The binder covered a stretch of exposed β-strand on bis(5'-nucleosyl)-tetraphosphatase [asymmetrical], an enzyme from Candidatus Moranbacteria. Along this strand and its flanking loops, positively charged side chains lay among aromatic ones, with another strand and short helices close by.

The target sequence was: MAFEKSVGAVIFRRSENKIFYLLLHYPGGHWDFPKGHVESGESDEETLRREVEEETEIRNVEILPSFKMQIRYFYRAKEEEKEKRKKAGKFVNISKKVVYYLAETDGGDEIKISFEHTGYAWLEFEKALEKITYDNSKNVIKKADVFLKSKQL

The starting design, a 90-residue minibinder, was: QVLNARFISSKDYLAFQIAFDDDDDDEEFFREIDQAFLRYLARVARVNANPDLSEEEKERAADELFKRFVKEIRRAFKRFERRKRRRRRR

This is the structural model for those sequences.
Amino acid sequence: MAFEKSVGAVIFRRSENKIFYLLLHYPGGHWDFPKGHVESGESDEETLRREVEEETEIRNVEILPSFKMQIRYFYRAKEEEKEKRKKAGKFVNISKKVVYYLAETDGGDEIKISFEHTGYAWLEFEKALEKITYDNSKNVIKKADVFLKSKQL
Amino acid sequence: QVLNARFISSKDYLAFQIAFDDDDDDEEFFREIDQAFLRYLARVARVNANPDLSEEEKERAADELFKRFVKEIRRAFKRFERRKRRRRRR
């Protein structure tokens, strides 16, 4: 499939008038939000809830309807990567979309990360921003934090 | 609004990344992007089917087609920004 879609979740909670964001540590060594591929027939909300539960065992979140952010990637594999993808039966030219939603949890769920992740952290904005590995995800959390503080949510 | 746009070139890939917030839903802009990618795919397919080109020539042509595609997206984004600015003035 030359077109791919994933959904990511900026999960936050409130404690003592402060906002804390959830970050996961991935096996490749980077820190990022929960995120996963949209499966056949799923809505964005269904994808978000499934991925969040699979990755963290958080089952109850409130998705904020006025926040949505997307990132588009266009990718052409070359040389060794091209041959690797061809052998795996994969497309070498890809259009990928990732849509991020903002969702609140009440903090009652115990975090149990999947075996595919090596850790997690609840961090306030500045520390979360420093911890996030990729610039695109740094932009996502910046917009989320501005959104939450402008709405006093 | 476009928060960043970045072209990445390495030995193993070419990539273009663009991030949006969703405070201005412009379906025409996203359609233009998707159409530009489909045109890119069709052009690469024609290059790959050309028996008069060596494998090296096909790769160079595909690289240039990808860069052309990126330019098309950047132009579409400028048109989107002009439309958004005009709407705000009204």

All structures and binding outcomes here came from a computational model judging predicted interfaces, and none was measured.

At the start, the binder's second strand ran antiparallel to the target's, with binder L14, F16, I18 and F20 hydrogen-bonded through the backbone to target R76, F74, R72 and Q70, respectively. Two binder helices added side-chain contacts. Each trial made a change to the working design, meaning the best design up to that point, and was compared with it. Changes are always numbered on the binder.

The first trial, I18->V, seemed in the model to leave complex formation unaffected. Isoleucine, on the pairing strand, had bonded to the backbone of target R72 and rested against that residue. The smaller valine did both with target Q70 instead, and binder D12 moved from target K78 to R76. The strand had apparently slid by two residues, which keeps side chains pointing to the same face of a sheet. This brought no predicted gain, and isoleucine stayed.

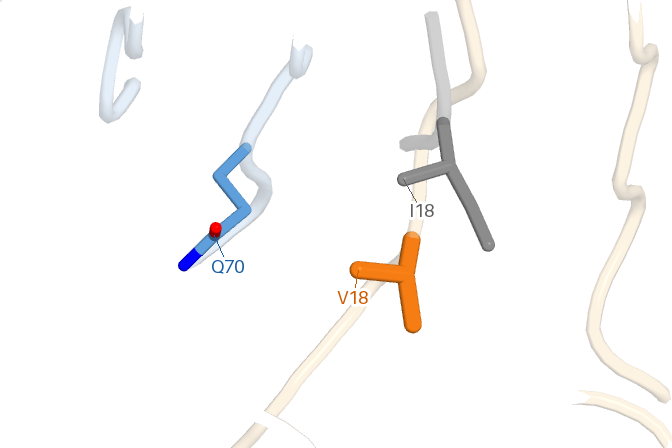
I18->V beside target Q70, with the old binder laid onto the new pose, the old side chain in gray, the new one in orange and target residues in blue. Dashes in these pictures mark polar contacts in a single prediction; a bond that most other predictions lack is treated as absent in the text.

For the L3->S variant, predicted binding persisted unchanged. Leucine, in a loop near the binder's N-terminus, had lain against target M69 and K143, whereas the small, polar serine found no lasting partner. That peripheral contact was probably worth little. Like every neutral change, this one was set aside.

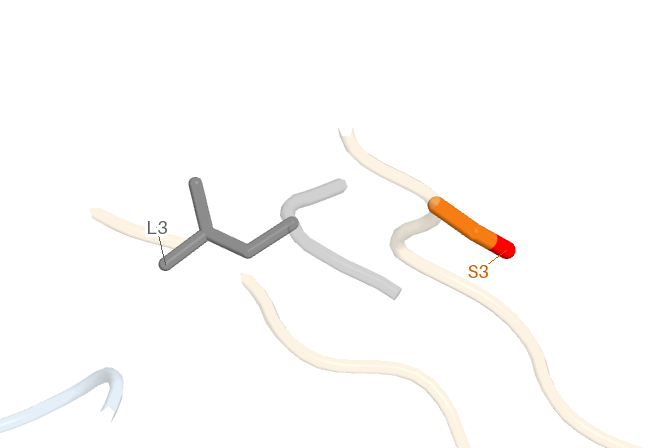
L3->S, with the old binder laid onto the new pose and no target residue near enough to be drawn.

Predicted binding with Y40->F held. Tyrosine, in the first helix, had both pressed against target N93 and hydrogen-bonded to it. Phenylalanine, which lacks only the hydroxyl, kept the packing and gave up the bond. The bond thus looked dispensable, perhaps because water can satisfy a surface asparagine about as well.

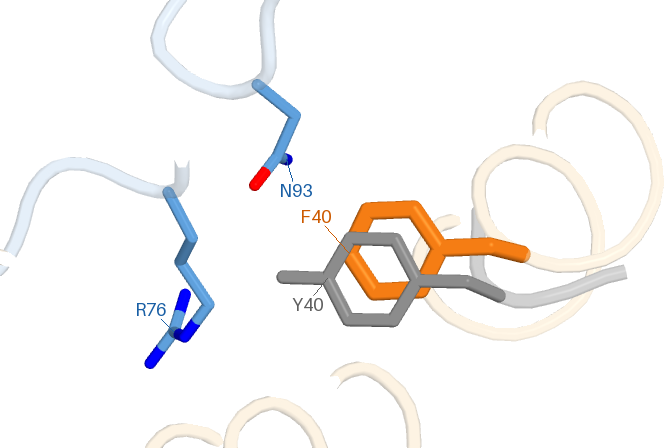
Y40->F with target R76 and N93.

Applied to this binder, I33->T was predicted to be neutral. Isoleucine, also in the first helix, had touched the ring of target F74, while threonine hydrogen-bonded to target R72. Nearby, binder F30 gained contact with target R72, and binder D34 with target F3. The new interactions may have offset the lost hydrophobic one.

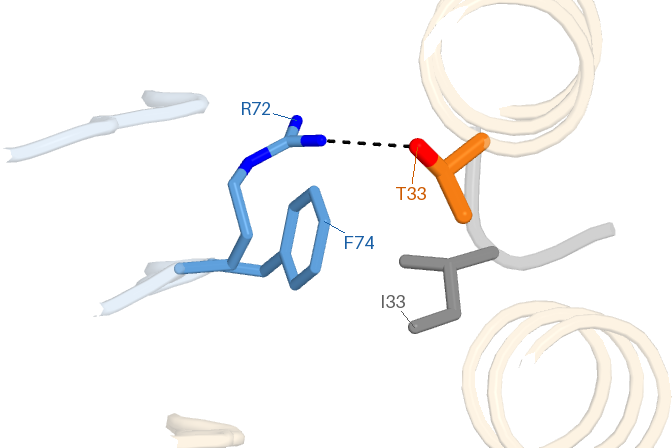
I33->T with target R72 and F74.

Relative to the working design, L14->Q appeared to have no effect on modelled complex formation. The strand's backbone pairing with target R76 survived, and a further hydrogen bond to that arginine replaced the leucine's packing. Arginine offers both a nonpolar stem and a polar tip, which may be why either neighbour served. Among the accompanying adjustments, binder S10 bonded to target K78, while binder E59 came near the like charge of target E79.

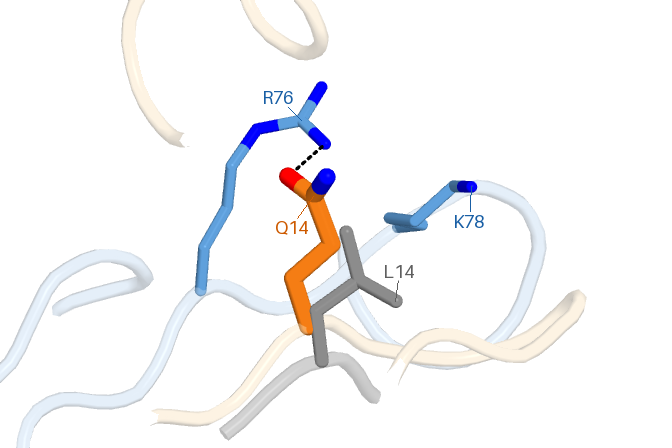
L14->Q with target R76 and K78.

With E59->N, binding to the target was expected to stay as it was. Glutamate, in the second helix, had formed salt bridges with target R76 and K82, plus a backbone hydrogen bond involving R76. The uncharged asparagine kept only a hydrogen bond to K82, and binder L3 also left its partners. Exposed salt bridges often contribute little, because their charges are already well solvated, and that may have applied here.

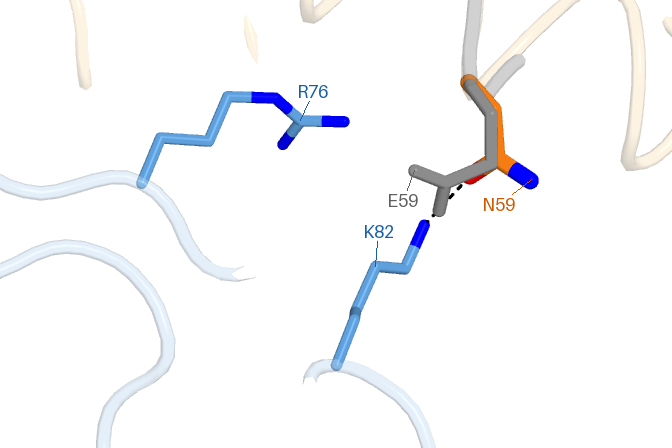
E59->N with target R76 and K82.

Modelled binding with I18->F improved, and this variant became the working design. Like isoleucine, phenylalanine paired with the backbone of target R72 and leaned on that residue. Meanwhile, binder F20 lost touch with target R72, and binder L3 with target M69. The contacts alone did not explain the gain. One possibility was that a broad ring covered the arginine better than the branched side chains of isoleucine or valine.

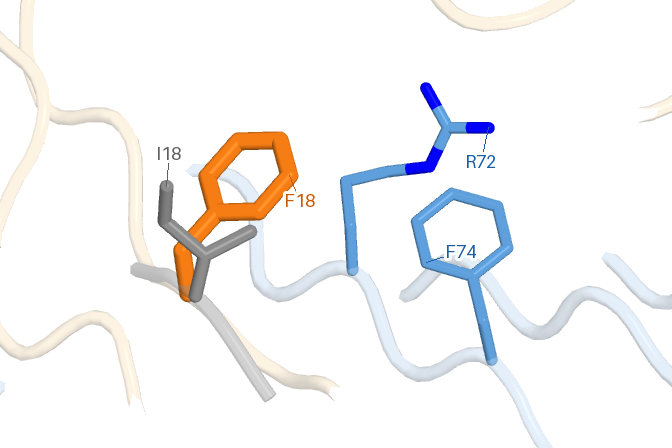
I18->F with target R72 and F74.

On this new background, E59->D was predicted to neither help nor harm binding. The shorter acid retained the salt bridge with target K82 and the backbone hydrogen bond involving target R76, but lost the salt bridge to R76. Together with the asparagine result, this suggested that neither the full reach nor the charge of glutamate was essential. Glutamate remained in place.

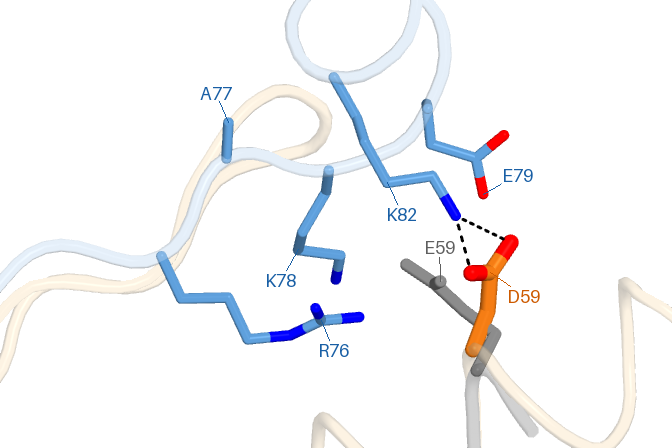
E59->D with target R76, A77, K78, E79 and K82.

Compared with the working design, Y40->A seemed in the model to strongly disfavor complex formation, and it was rejected. Alanine kept neither the tyrosine's packing nor its hydrogen bond with target N93, and binder E59 lost its backbone hydrogen bond with target R76. New contacts from binder D34 and F37 to target F3 and A2 did not compensate. Since phenylalanine had been tolerated earlier, the likely cause was the missing bulk of the ring.

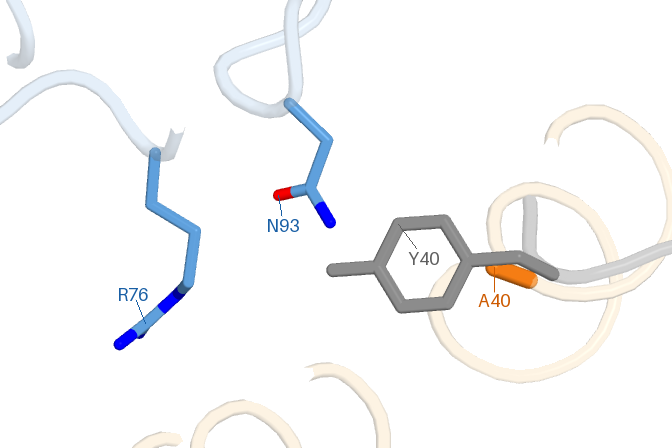
Y40->A with target R76 and N93.

For the A15->Q variant, predicted binding deteriorated, so alanine was kept. On the pairing strand, alanine had sat against target Y73. Glutamine preserved that contact and added a hydrogen bond to target N136, but the pose moved. Binder L14 lost its pairing with target R76, and binder D12 switched there from target K78. The longer side chain may not have fitted the original arrangement. A similar slip had been neutral with I18->V, however, so movement alone was not a full explanation.

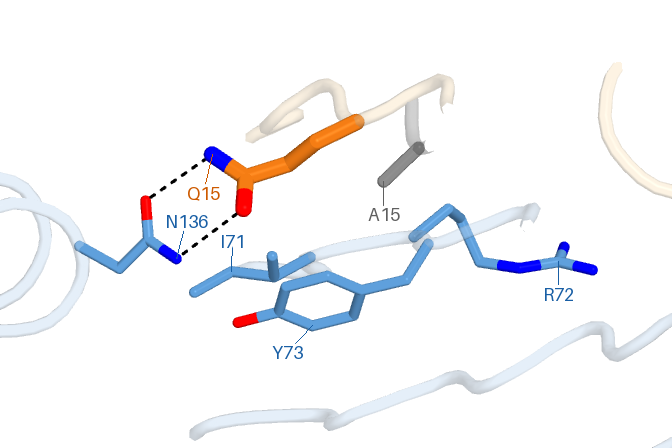
A15->Q with target I71, R72, Y73 and N136, the old binder laid onto the new pose.

Computed binding with Y13->G held steady. This strand tyrosine had packed against target Y75, whereas glycine only grazed the target from Y75 to K78. Binder D12 gained a backbone hydrogen bond with target Y75, and binder L14 stopped packing on target R76. Unlike the ring at position 40, this one appeared expendable, although glycine generally destabilizes strands. It was not carried forward.

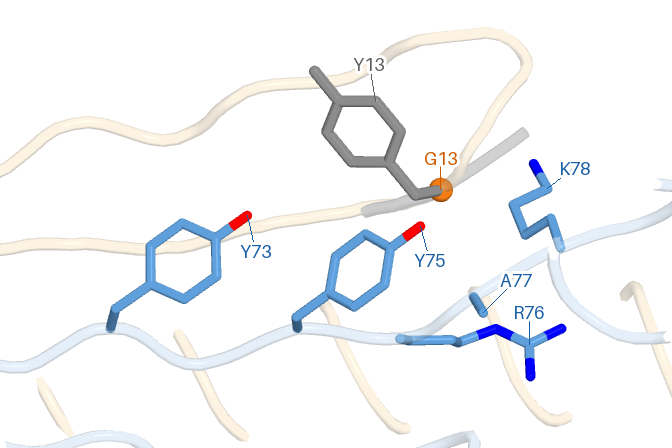
Y13->G with target Y73, Y75, R76, A77 and K78.

The change D12->N was predicted to be neutral for binding the target. In the loop leading into the pairing strand, both residues bonded to the backbone of target K78 and touched target E81. Asparagine added a hydrogen bond to the backbone of target E80, while binder L14 lost contact with target K78. This position seemed to work mainly through its backbone, and aspartate stayed.

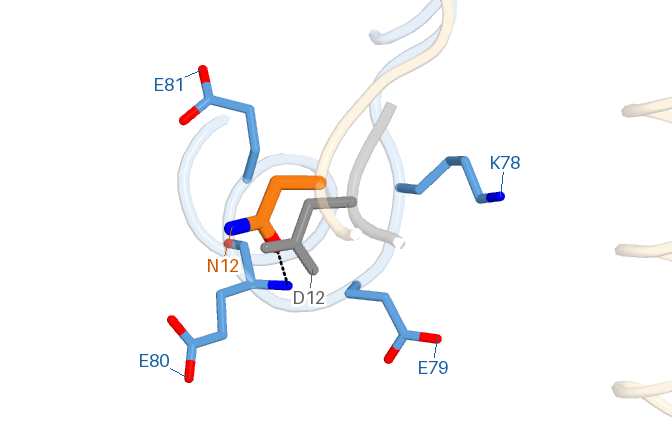
D12->N with target K78, E79, E80 and E81.

Against the working design, F66->R seemed to heavily disfavor the modelled complex, and it was discarded. Phenylalanine, in the second helix, had nestled against target F74 and R76. With arginine, the model could not place the binder reliably, so no new contacts could be read. Plausibly, the change both removed hydrophobic cover from F74 and brought a positive charge up to R76. It may also have disturbed the binder's own core.

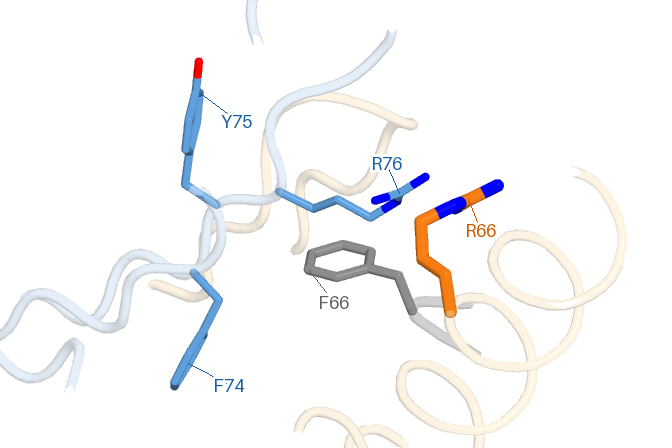
F66->R with target F74, Y75 and R76, the variant laid onto the earlier design's pose.

For the F18->Y variant, predicted binding remained about the same. Tyrosine reproduced the phenylalanine's backbone pairing and packing with target R72, and its hydroxyl found no additional target partner. This supported the idea that the ring was the useful feature, and phenylalanine was retained.

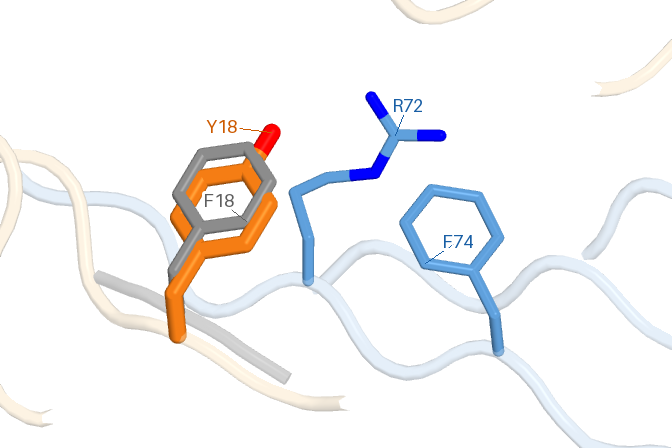
F18->Y with target R72 and F74.

Predicted binding with F30->E improved, and the change joined F18 in the working design. Phenylalanine, in the first helix, had simply rested on target Q70. Glutamate hydrogen-bonded to Q70 and formed salt bridges with target R72 and K97. In addition, binder F18 now packed against target F74, and binder D22 engaged target M69 and Q70. An acid probably suited this polar, positive patch better than a hydrophobic ring, though the neighbouring adjustments may have contributed.

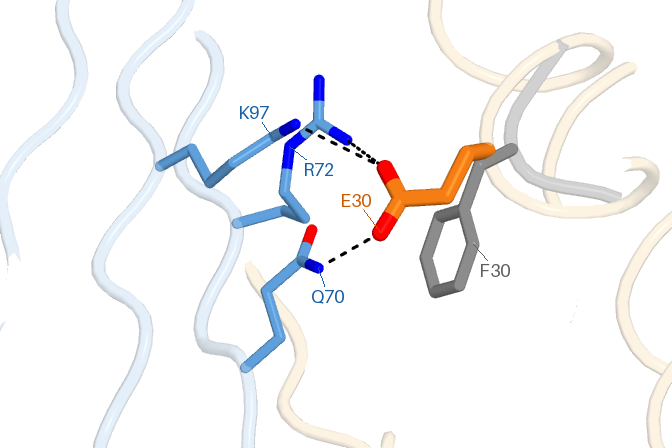
F30->E with target Q70, R72 and K97.

Applied to that design, A15->E was predicted to be detrimental to binding, and it was dropped. Glutamate kept the alanine's contact with target Y73 and also touched and hydrogen-bonded to target N136. As with glutamine, the pose shifted, and binder D12 replaced L14 opposite target R76. Binder K11 also approached that arginine's like charge, and binder L3 left target K143. Because a neutral and a charged side chain of similar length both fared worse, size was the likelier problem.

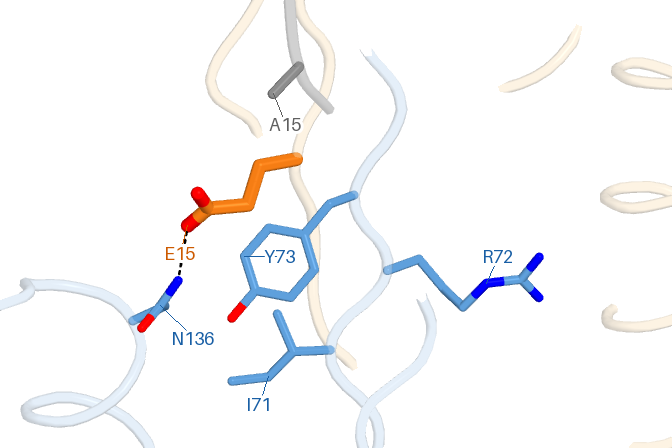
A15->E with target I71, R72, Y73 and N136, the old binder laid onto the new pose.

The best design overall carried I18->F + F30->E. It was predicted to bind far better than the starting design, and its interface was modelled with confidence.

Its sequence was: QVLNARFISSKDYLAFQFAFDDDDDDEEFEREIDQAFLRYLARVARVNANPDLSEEEKERAADELFKRFVKEIRRAFKRFERRKRRRRRR

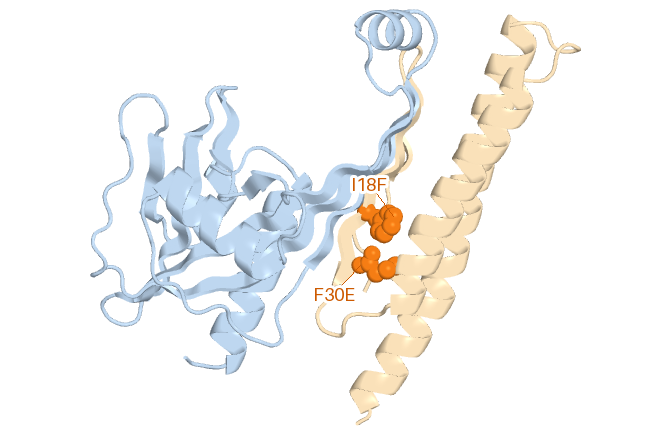
The whole final complex, with the target in pale blue, the binder in pale orange and the side chains that differ from the start as orange spheres.

Taken together, the predictions favored a binder strand paired along the target from K68 to K78, supported by aromatic side chains. They favored phenylalanine or tyrosine at binder position 18 against target R72, either ring at position 40 against target N93, and phenylalanine at position 66 against target F74 and R76. They also favored glutamate at binder position 30, facing target Q70, R72 and K97, and a small residue, alanine, at position 15 against target Y73. Binder F37 and F69 packed on target F74 as well, and binder D34 and D63 met target arginines, but these were never varied.

Binder positions 3, 12, 13, 14, 33 and 59 tolerated the individual changes tried. What the predictions argued against was stripping the ring from position 40, putting arginine at position 66, or placing a long polar side chain at position 15, even one that gained a hydrogen bond.